# Designing a minibinder against an Aureimonas response regulator

The target is a response regulator from Aureimonas, and the sequence used here may be a single domain of it. The site combines a helical surface with neighbouring loops. The effects described come from computed structures and interfaces, and none has been measured in an experiment.

Target sequence: MQTCLVIDEFAVVRKVASRILTLSGYNALVADTLEQAIGMIAEAGTVDIVVVSATLPDASVDDAVRRVRQEPGASRAIVLASLVEANLGLMTRAKRAGALGFIYRPFDRESLTGWLRAYAPAEEAKTRELA

Starting binder, 88 residues: NKKKKKKKKEKKIMTERFIKIFVDNYKLFMEESSEEDSSGSGSEDKKEFAEYMFYEFKSFLKAINGGEADEEEVIELFKRTLKEIKKQ

Predicted structure:
Amino acid sequence: MQTCLVIDEFAVVRKVASRILTLSGYNALVADTLEQAIGMIAEAGTVDIVVVSATLPDASVDDAVRRVRQEPGASRAIVLASLVEANLGLMTRAKRAGALGFIYRPFDRESLTGWLRAYAPAEEAKTRELA
Amino acid sequence: NKKKKKKKKEKKIMTERFIKIFVDNYKLFMEESSEEDSSGSGSEDKKEFAEYMFYEFKSFLKAINGGEADEEEVIELFKRTLKEIKKQ
Repeated sequence: MQTCLVIDEFAVVRKVASRILTLSGYNALVADTLEQAIGMIAEAGTVDIVVVSATLPDASVDDAVRRVRQEPGASRAIVLASLVEANLGLMTRAKRAGALGFIYRPFDRESLTGWLRAYAPAEEAKTRELA
Repeated sequence: NKKKKKKKKEKKIMTERFIKIFVDNYKLFMEESSEEDSSGSGSEDKKEFAEYMFYEFKSFLKAINGGEADEEEVIELFKRTLKEIKKQ
């Protein structure tokens, strides 16, 4: 079972994402700040996917992506940035910092799980084989 | 004219998709919150969703129009979305 951490400044996004992820077979973690997220990664020991808002009020997207990738528990994680609409500046900074790709807000079950499966398909197959 | 018409059609499609997803998000958000039905939290949850929706609509309109969001356009999009939520 893959662990997915969603870092977003809006409680609505965190609640919707947590619900969608849980229904889709992920271990869902949510954080409202970068600082909280870093503490959660350290406590969890390992996370597989991090979705970080490109518009956190306390961190630029590039700082947020770099900081997450520096955590030992997320050093091998797939990091995705979330944003409302295509923004070349934000997307370029996120990619330079090491984000693998992007997820667009608002998302629903189909779009969120579609992007996660596209970016991290192998972990779901391994989990099912253990059953 | 064709370029202008195509751009206007693309904005309409993007806006309709945007509204549909918010309607779906509202259902998920309110189901999560209201299954226990804490009397006070229901009112706060609706307010919280409205604040999120207003912020996202402003960001969306800035992106598709290429400038600052028109407050009247944000409000109209908000009202339109609430009408779609109530249809459900």

At the start, binder helix 1 runs past the target's Pro106, Phe107, Val16 and Lys15, while helix 2 faces Phe10, Val12, Arg105 and Glu85. Each design is compared with the baseline, the best sequence up to that point. Mutations are always in the binder.

## The binder's two interface helices

What does I21Y/E48F/F49V/Y55N do to the starting binder?

Prediction: It is strongly deleterious. In the baseline, binder Ile21 rests on the target's Pro106 and Phe107, Phe49 covers Val12, and Tyr55 lies against Phe10. The model cannot place the mutant reliably, so its contacts are unknown. Shrinking two aromatic residues while enlarging Ile21 may spoil the fit.

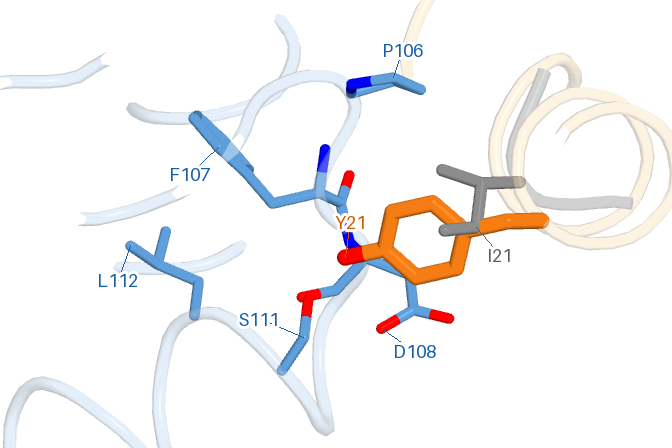
I21Y overlaid on the baseline pose near target Pro106, Phe107 and Asp108, with the old side chain gray, the new one orange and target residues blue. Only one of the repeated predictions is pictured each time, with dashes for its possible hydrogen bonds; the text goes by what most predictions agree on, which may be fewer bonds.

How does D24N/N25Y/L28K/F29Y, all in helix 1, compare?

Prediction: Binding is reduced, and the pose becomes uncertain. Binder Asn25 normally hydrogen-bonds to the backbone of target Phe107, and Leu28 sits on Val16 and Ile20. A bulky tyrosine may not reproduce that bond, and lysine brings charge to a nonpolar patch.

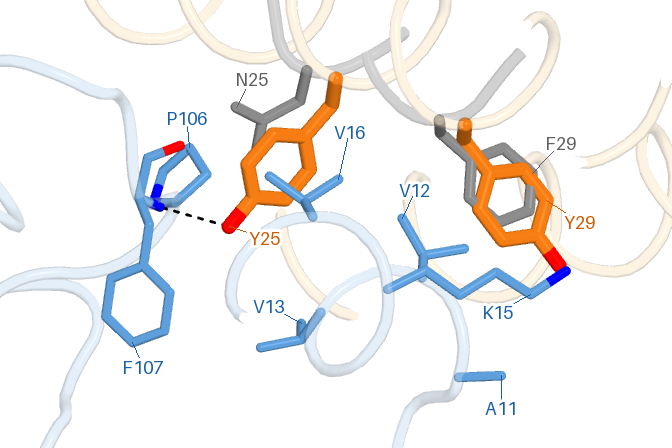
N25Y and F29Y beside target Val12, Lys15, Val16 and Phe107.

What follows from F18M/S38D?

Prediction: Affinity increases greatly, and this design becomes the baseline. Binder Met18 touches target Pro106 as the phenylalanine did, loop position 38 makes no lasting contact either way, and Glu56 now packs against target Arg105. Flexible methionine may let the helices settle better, but the contacts hardly explain so large a gain, and neither mutation is tested alone.

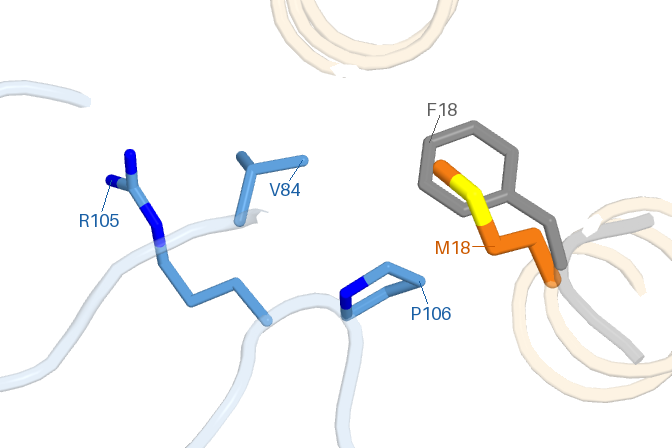
F18M near target Val84, Arg105 and Pro106.

What is the effect of L28Q/E48R/Y52G/F60P?

Prediction: This design is far less likely to bind, and no dependable pose emerges. Glycine removes the ring of binder Tyr52, which spans target Phe10, Val12 and Val13. Proline replaces Phe60, a contact for target Glu85, and may break helix 2. Glutamine also makes the contact with target Val16 and Ile20 a less natural match.

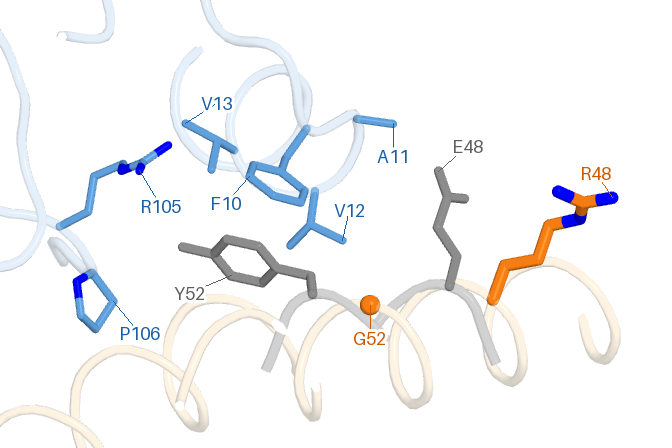
Y52G and E48R overlaid on the baseline pose near target Phe10, Ala11, Val12 and Val13.

## Around the target's Val12 and Pro106

How does the binder respond to F22D/F29W/E31R/E36Y?

Prediction: Binding is sharply reduced. Binder Trp29 adds target Ala11 to its neighbours Val12 and Lys15, but Asp22 only grazes Pro106, and Glu56 loses both its packing and its salt bridge with target Arg105. Arg31 also puts positive charge near target Arg19. These changes probably outweigh the larger ring's extra reach.

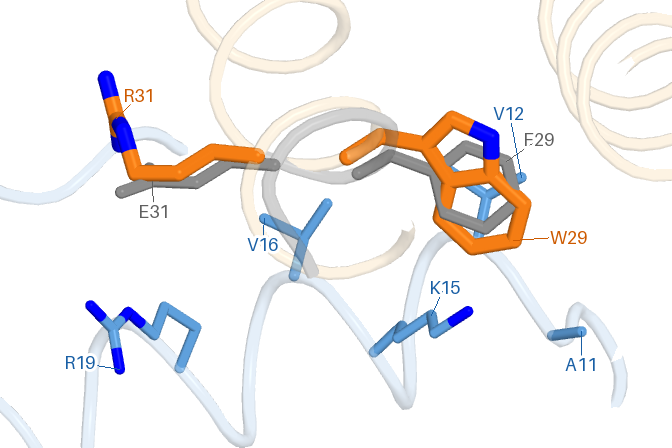
F29W and E31R beside target Ala11, Val12, Lys15 and Arg19.

What happens with I21L/L28D/E36V/Y52R?

Prediction: Affinity drops steeply, and the model finds no convincing arrangement. Binder Leu28 and Tyr52 both cover hydrophobic target surface, at Val16 and Ile20 and at Phe10, Val12 and Val13 respectively. Burying charges there would be costly, which may matter more than the conservative change at position 21.

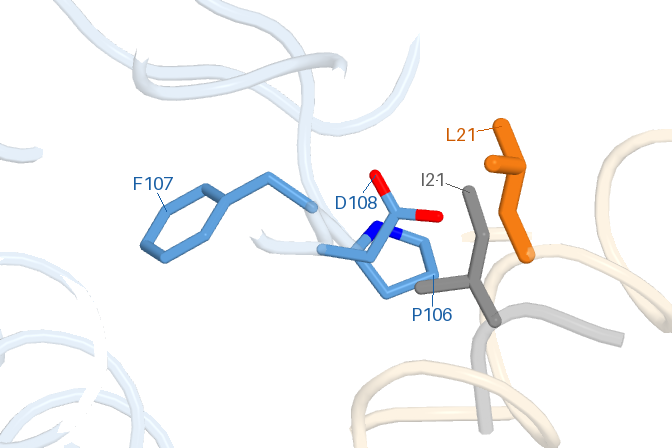
I21L overlaid on the baseline pose near target Pro106, Phe107 and Asp108.

Where does K7R/I21V/E68K/A69S leave the binder?

Prediction: The combination is deleterious. Binder Val21 keeps target Pro106 and Phe107 but no longer reaches Asp108, and Glu56 stops packing on target Arg105. The other three positions have no stable contact with the target, though indirect effects are possible, so valine cannot be singled out.

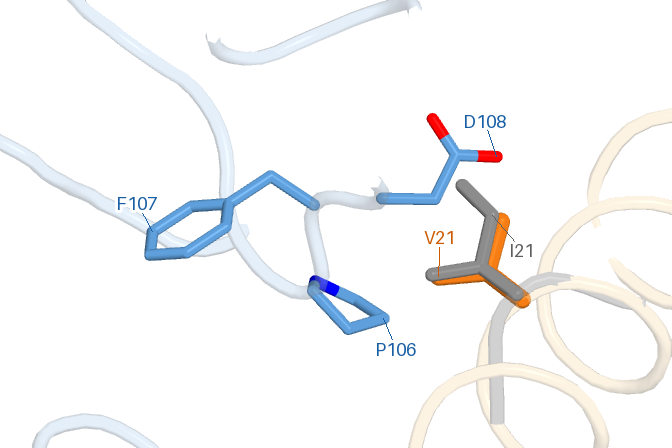
I21V beside target Pro106, Phe107 and Asp108.

What about F29Q/Y55M?

Prediction: Binding is essentially unchanged, and the baseline stays. Binder Gln29 keeps target Lys15 but leaves Val12, Leu28 loses Val16, and Met55 takes over the contact with Phe10. A new salt bridge from binder Glu48 to target Lys15 may offset the lost packing.

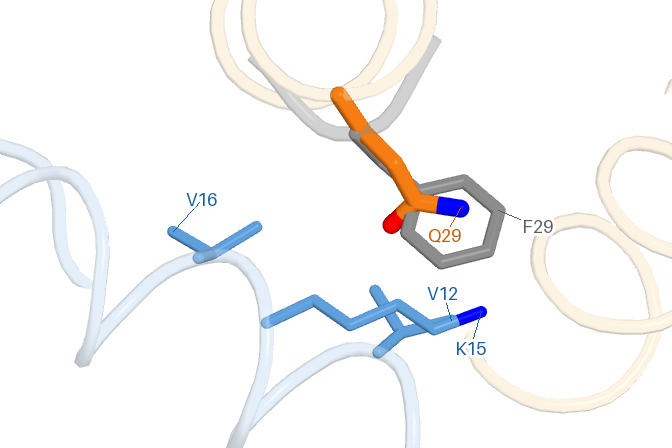
F29Q beside target Val12, Lys15 and Val16.

How does M18I/E36D/E48S/Y55N fare?

Prediction: It is much less likely to bind. Binder Ile18 still meets target Pro106, Asn55 still meets Phe10, and Ser48 brushes Val12 but no longer Ala11. Such small shifts do not explain the drop, although a short, polar asparagine may cover Phe10 less well than tyrosine or methionine.

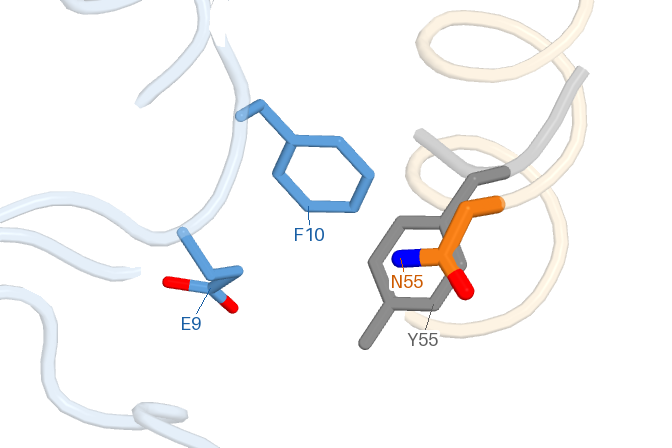
Y55N beside target Glu9 and Phe10.

## The target's Lys15 to Leu23 helix and nearby loops

What comes of D24E/L28Y/S59V/A63K?

Prediction: Binding is improved, making this the baseline. Binder Tyr28 keeps target Val16 and Ile20 and extends to Arg19 and Leu23. The longer Glu24, though still near the like charge of target Asp108, packs against it and hydrogen-bonds to the Arg109 backbone. Binder Val59 settles on target Val84, and Glu32 bonds to Ser18. Together these gains appear to outweigh looser contact of binder Lys63 with Glu85 and of Glu56 with Arg105.

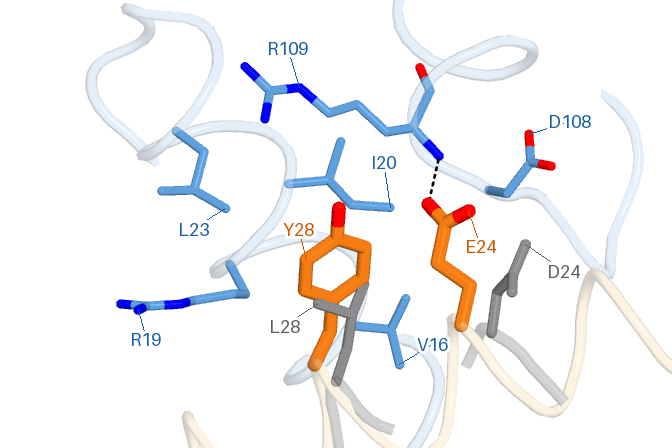
L28Y and D24E among target Val16, Arg19, Ile20, Leu23, Asp108 and Arg109.

What does the model make of F22L/N25I/F49L/E56A?

Prediction: Affinity decreases substantially. Binder Ile25 stays on target Val16, but its side chain cannot hydrogen-bond to the Phe107 backbone. Binder Leu49 scarcely reaches Val12, Leu22 leaves Pro106, and Ala56 trades Val84 and the Arg105 salt bridge for Pro106. Polar links to target Arg109, Arg19 and Ser18 also vanish, suggesting that helix 1 shifts.

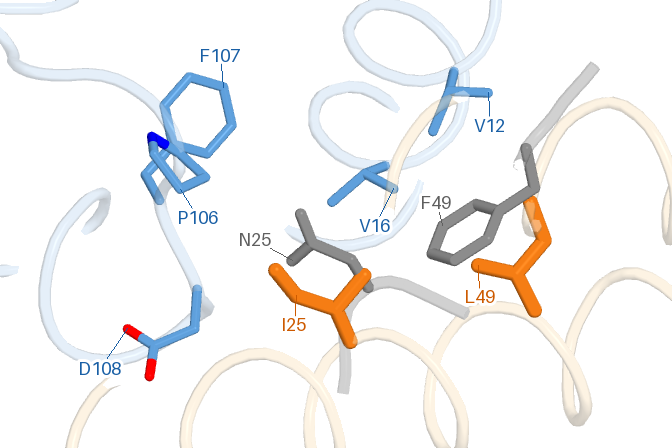
N25I and F49L near target Val12, Val16 and Phe107.

How does E24V/E31M/E36D/E48V, which replaces four glutamates, perform?

Prediction: It is deleterious. Binder Val24 loses the bond to the target's Arg109 backbone, Met31 touches Arg19 without the former salt bridge, and the shorter Asp36 no longer pairs with Lys15. Hydrogen bonds to target Ser18 and Lys15 go too, as does binder Tyr28's contact with Leu23. Removing the repulsion with target Asp108 seems insufficient compensation.

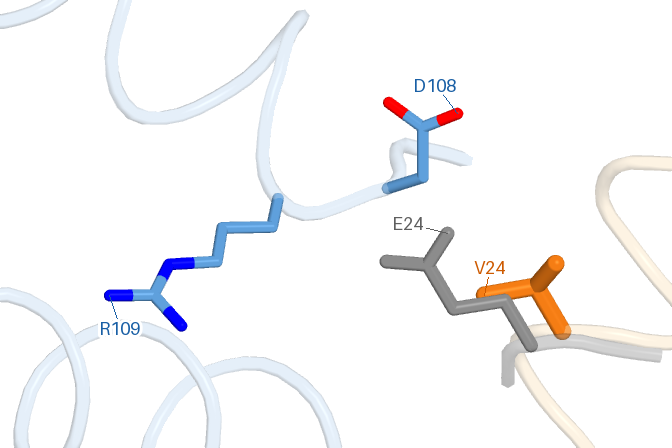
E24V beside target Asp108 and Arg109.

What is the result of F29L/K63I?

Prediction: Binding is reduced. Binder Leu29 retains target Lys15 but not Val12, while Ile63 packs on Glu85. Binder Glu48 gains a salt bridge to Lys15 and Glu56 packs on Arg105, but Glu32, Ser33 and Glu35 lose their polar links to the target helix. Since Gln29 also gives up Val12 in a neutral design, those links may be the greater loss.

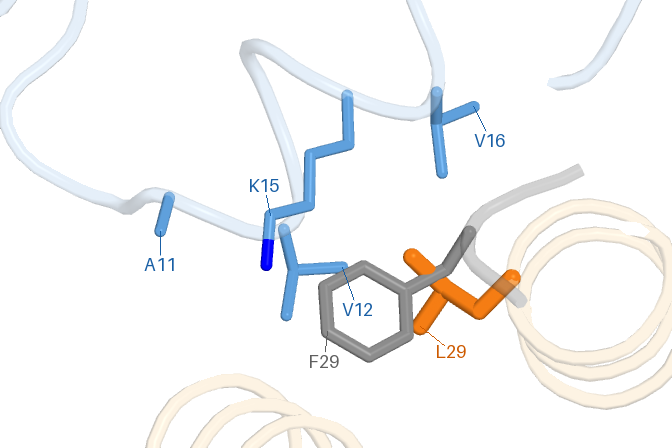
F29L beside target Ala11, Val12, Lys15 and Val16.

What does F22L/E32Q/E35I/E56I bring?

Prediction: Affinity increases, and these mutations join the baseline. Binder Ile35 packs on target Arg19, and Ile56 on Val84 and Pro106, each in place of a salt bridge. Binder Gln32 lies against Lys15 and Ser18, Val59 gains Glu85, and Leu22 this time holds Pro106. Nonpolar packing, including against arginine's long stem, may be worth more here than the two ion pairs.

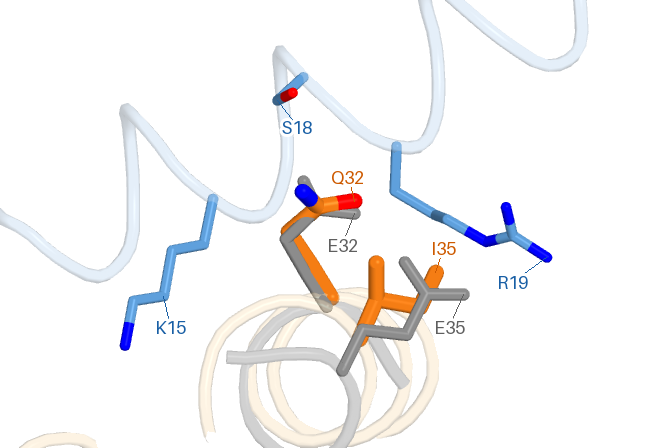
E32Q and E35I beside target Lys15, Ser18 and Arg19.

## The target's Phe107 loop and Val12 helix

How does K9E/I21V compare with the baseline?

Prediction: It is neutral and is not carried forward. Binder Val21 reaches the same target residues as isoleucine, namely Pro106, Phe107 and Asp108, while position 9 has no persistent contact. The smaller branched side chain appears sufficient in this setting.

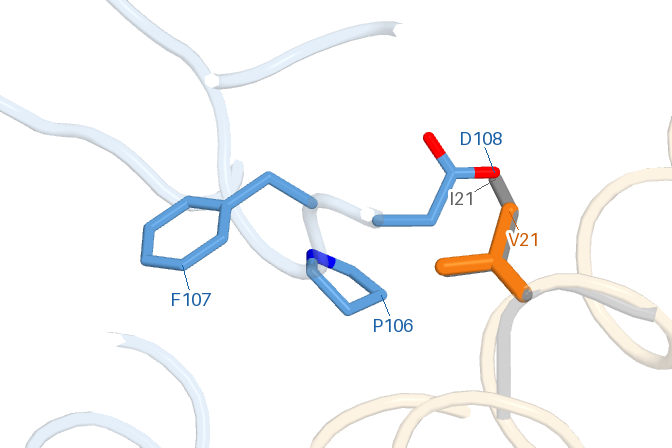
I21V against target Pro106, Phe107 and Asp108.

What changes with Y28F/Q32I/E48A/Y52F?

Prediction: Binding is greatly reduced. Binder Phe28 keeps target Val16, Arg19 and Ile20 but loses Leu23 and Arg109, and Glu24 loses its bond to the Arg109 backbone. Binder Ile32 moves from Lys15 and Ser18 to Arg19, whereas Phe52 keeps its contacts and adds Pro106. The Tyr28 hydroxyl may help secure this edge, though no design tests it alone.

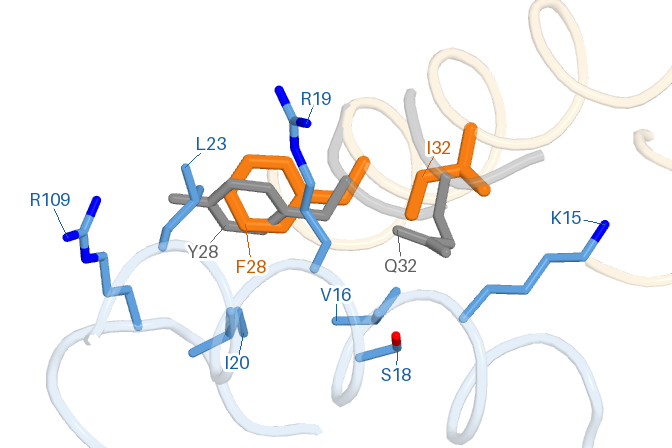
Y28F and Q32I near target Lys15, Ser18, Arg19, Leu23 and Arg109.

What is the outcome of I21V/K86E?

Prediction: Affinity is about the same, so the baseline is retained. Binder Val21 again preserves contact with target Pro106, Phe107 and Asp108, and position 86, in helix 3, does not engage the target. This supports the view that position 21 tolerates valine.

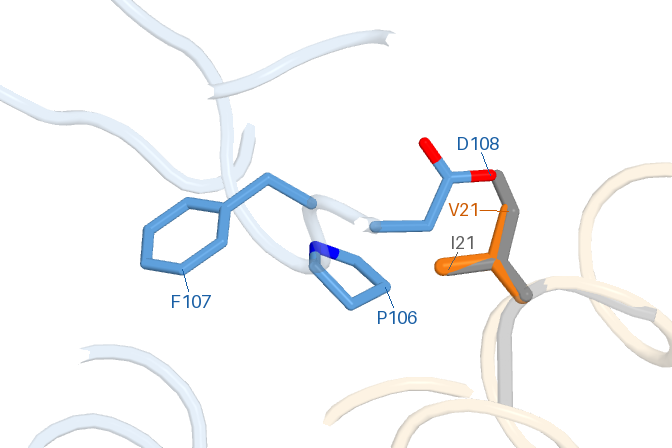
I21V next to target Pro106, Phe107 and Asp108.

What does E48W/I56K do in helix 2?

Prediction: The pair is strongly deleterious and leaves no trustworthy pose. Binder Glu48 only skims target Ala11 and Val12, and tryptophan may be too large there. Lysine would replace Ile56's hydrophobic contact with target Val84 and Pro106 and bring positive charge near Arg105. Either could be responsible.

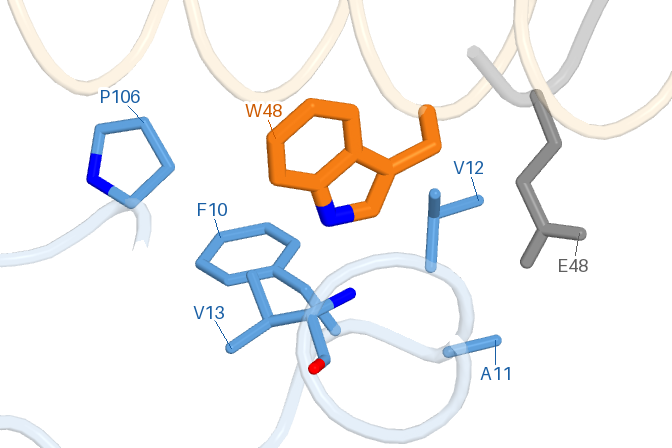
E48W overlaid near target Phe10, Ala11, Val12 and Val13.

## The whole interface

The best design overall carries F18M/S38D, D24E/L28Y/S59V/A63K and F22L/E32Q/E35I/E56I. Its interface is modelled with confidence, and its predicted binding is far better than that of the starting binder.

Final sequence: NKKKKKKKKEKKIMTERMIKILVENYKYFMEQSSIEDDSGSGSEDKKEFAEYMFYIFKVFLKKINGGEADEEEVIELFKRTLKEIKKQ

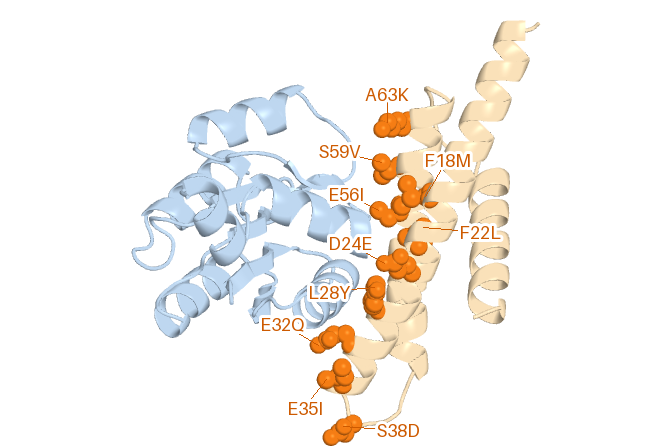
The final complex, with the target pale blue, the binder pale orange and side chains that differ from the start shown as orange spheres.

The predictions favor broad nonpolar coverage of this target, though mutations always come in groups and single preferences remain inferences. Binder Met18, Leu22 and isoleucine or valine at 21 gather around target Pro106. Binder Tyr28 spans the surface from Val16 to Leu23, and Phe29, Phe49 and Tyr52 surround Val12. Position 55 covers target Phe10, apparently with either tyrosine or methionine, while branched Ile56 and Val59 cover Val84.

The favored polar contacts are those of binder Asn25 and Glu24 with the target backbone at Phe107 and Arg109. Along the target helix, binder Glu31 pairs with Arg19 and Ile35 packs against it, while Gln32, Ser33 and Asp45 meet Lys15.

The predictions argue against charged residues at binder positions 22, 28 and 52, asparagine at 55, and smaller side chains at 49. They also disfavor designs with a large aromatic residue at 48, lysine at 56, glycine or proline within helix 2, or replacements that give up the two hydrogen bonds to the target backbone.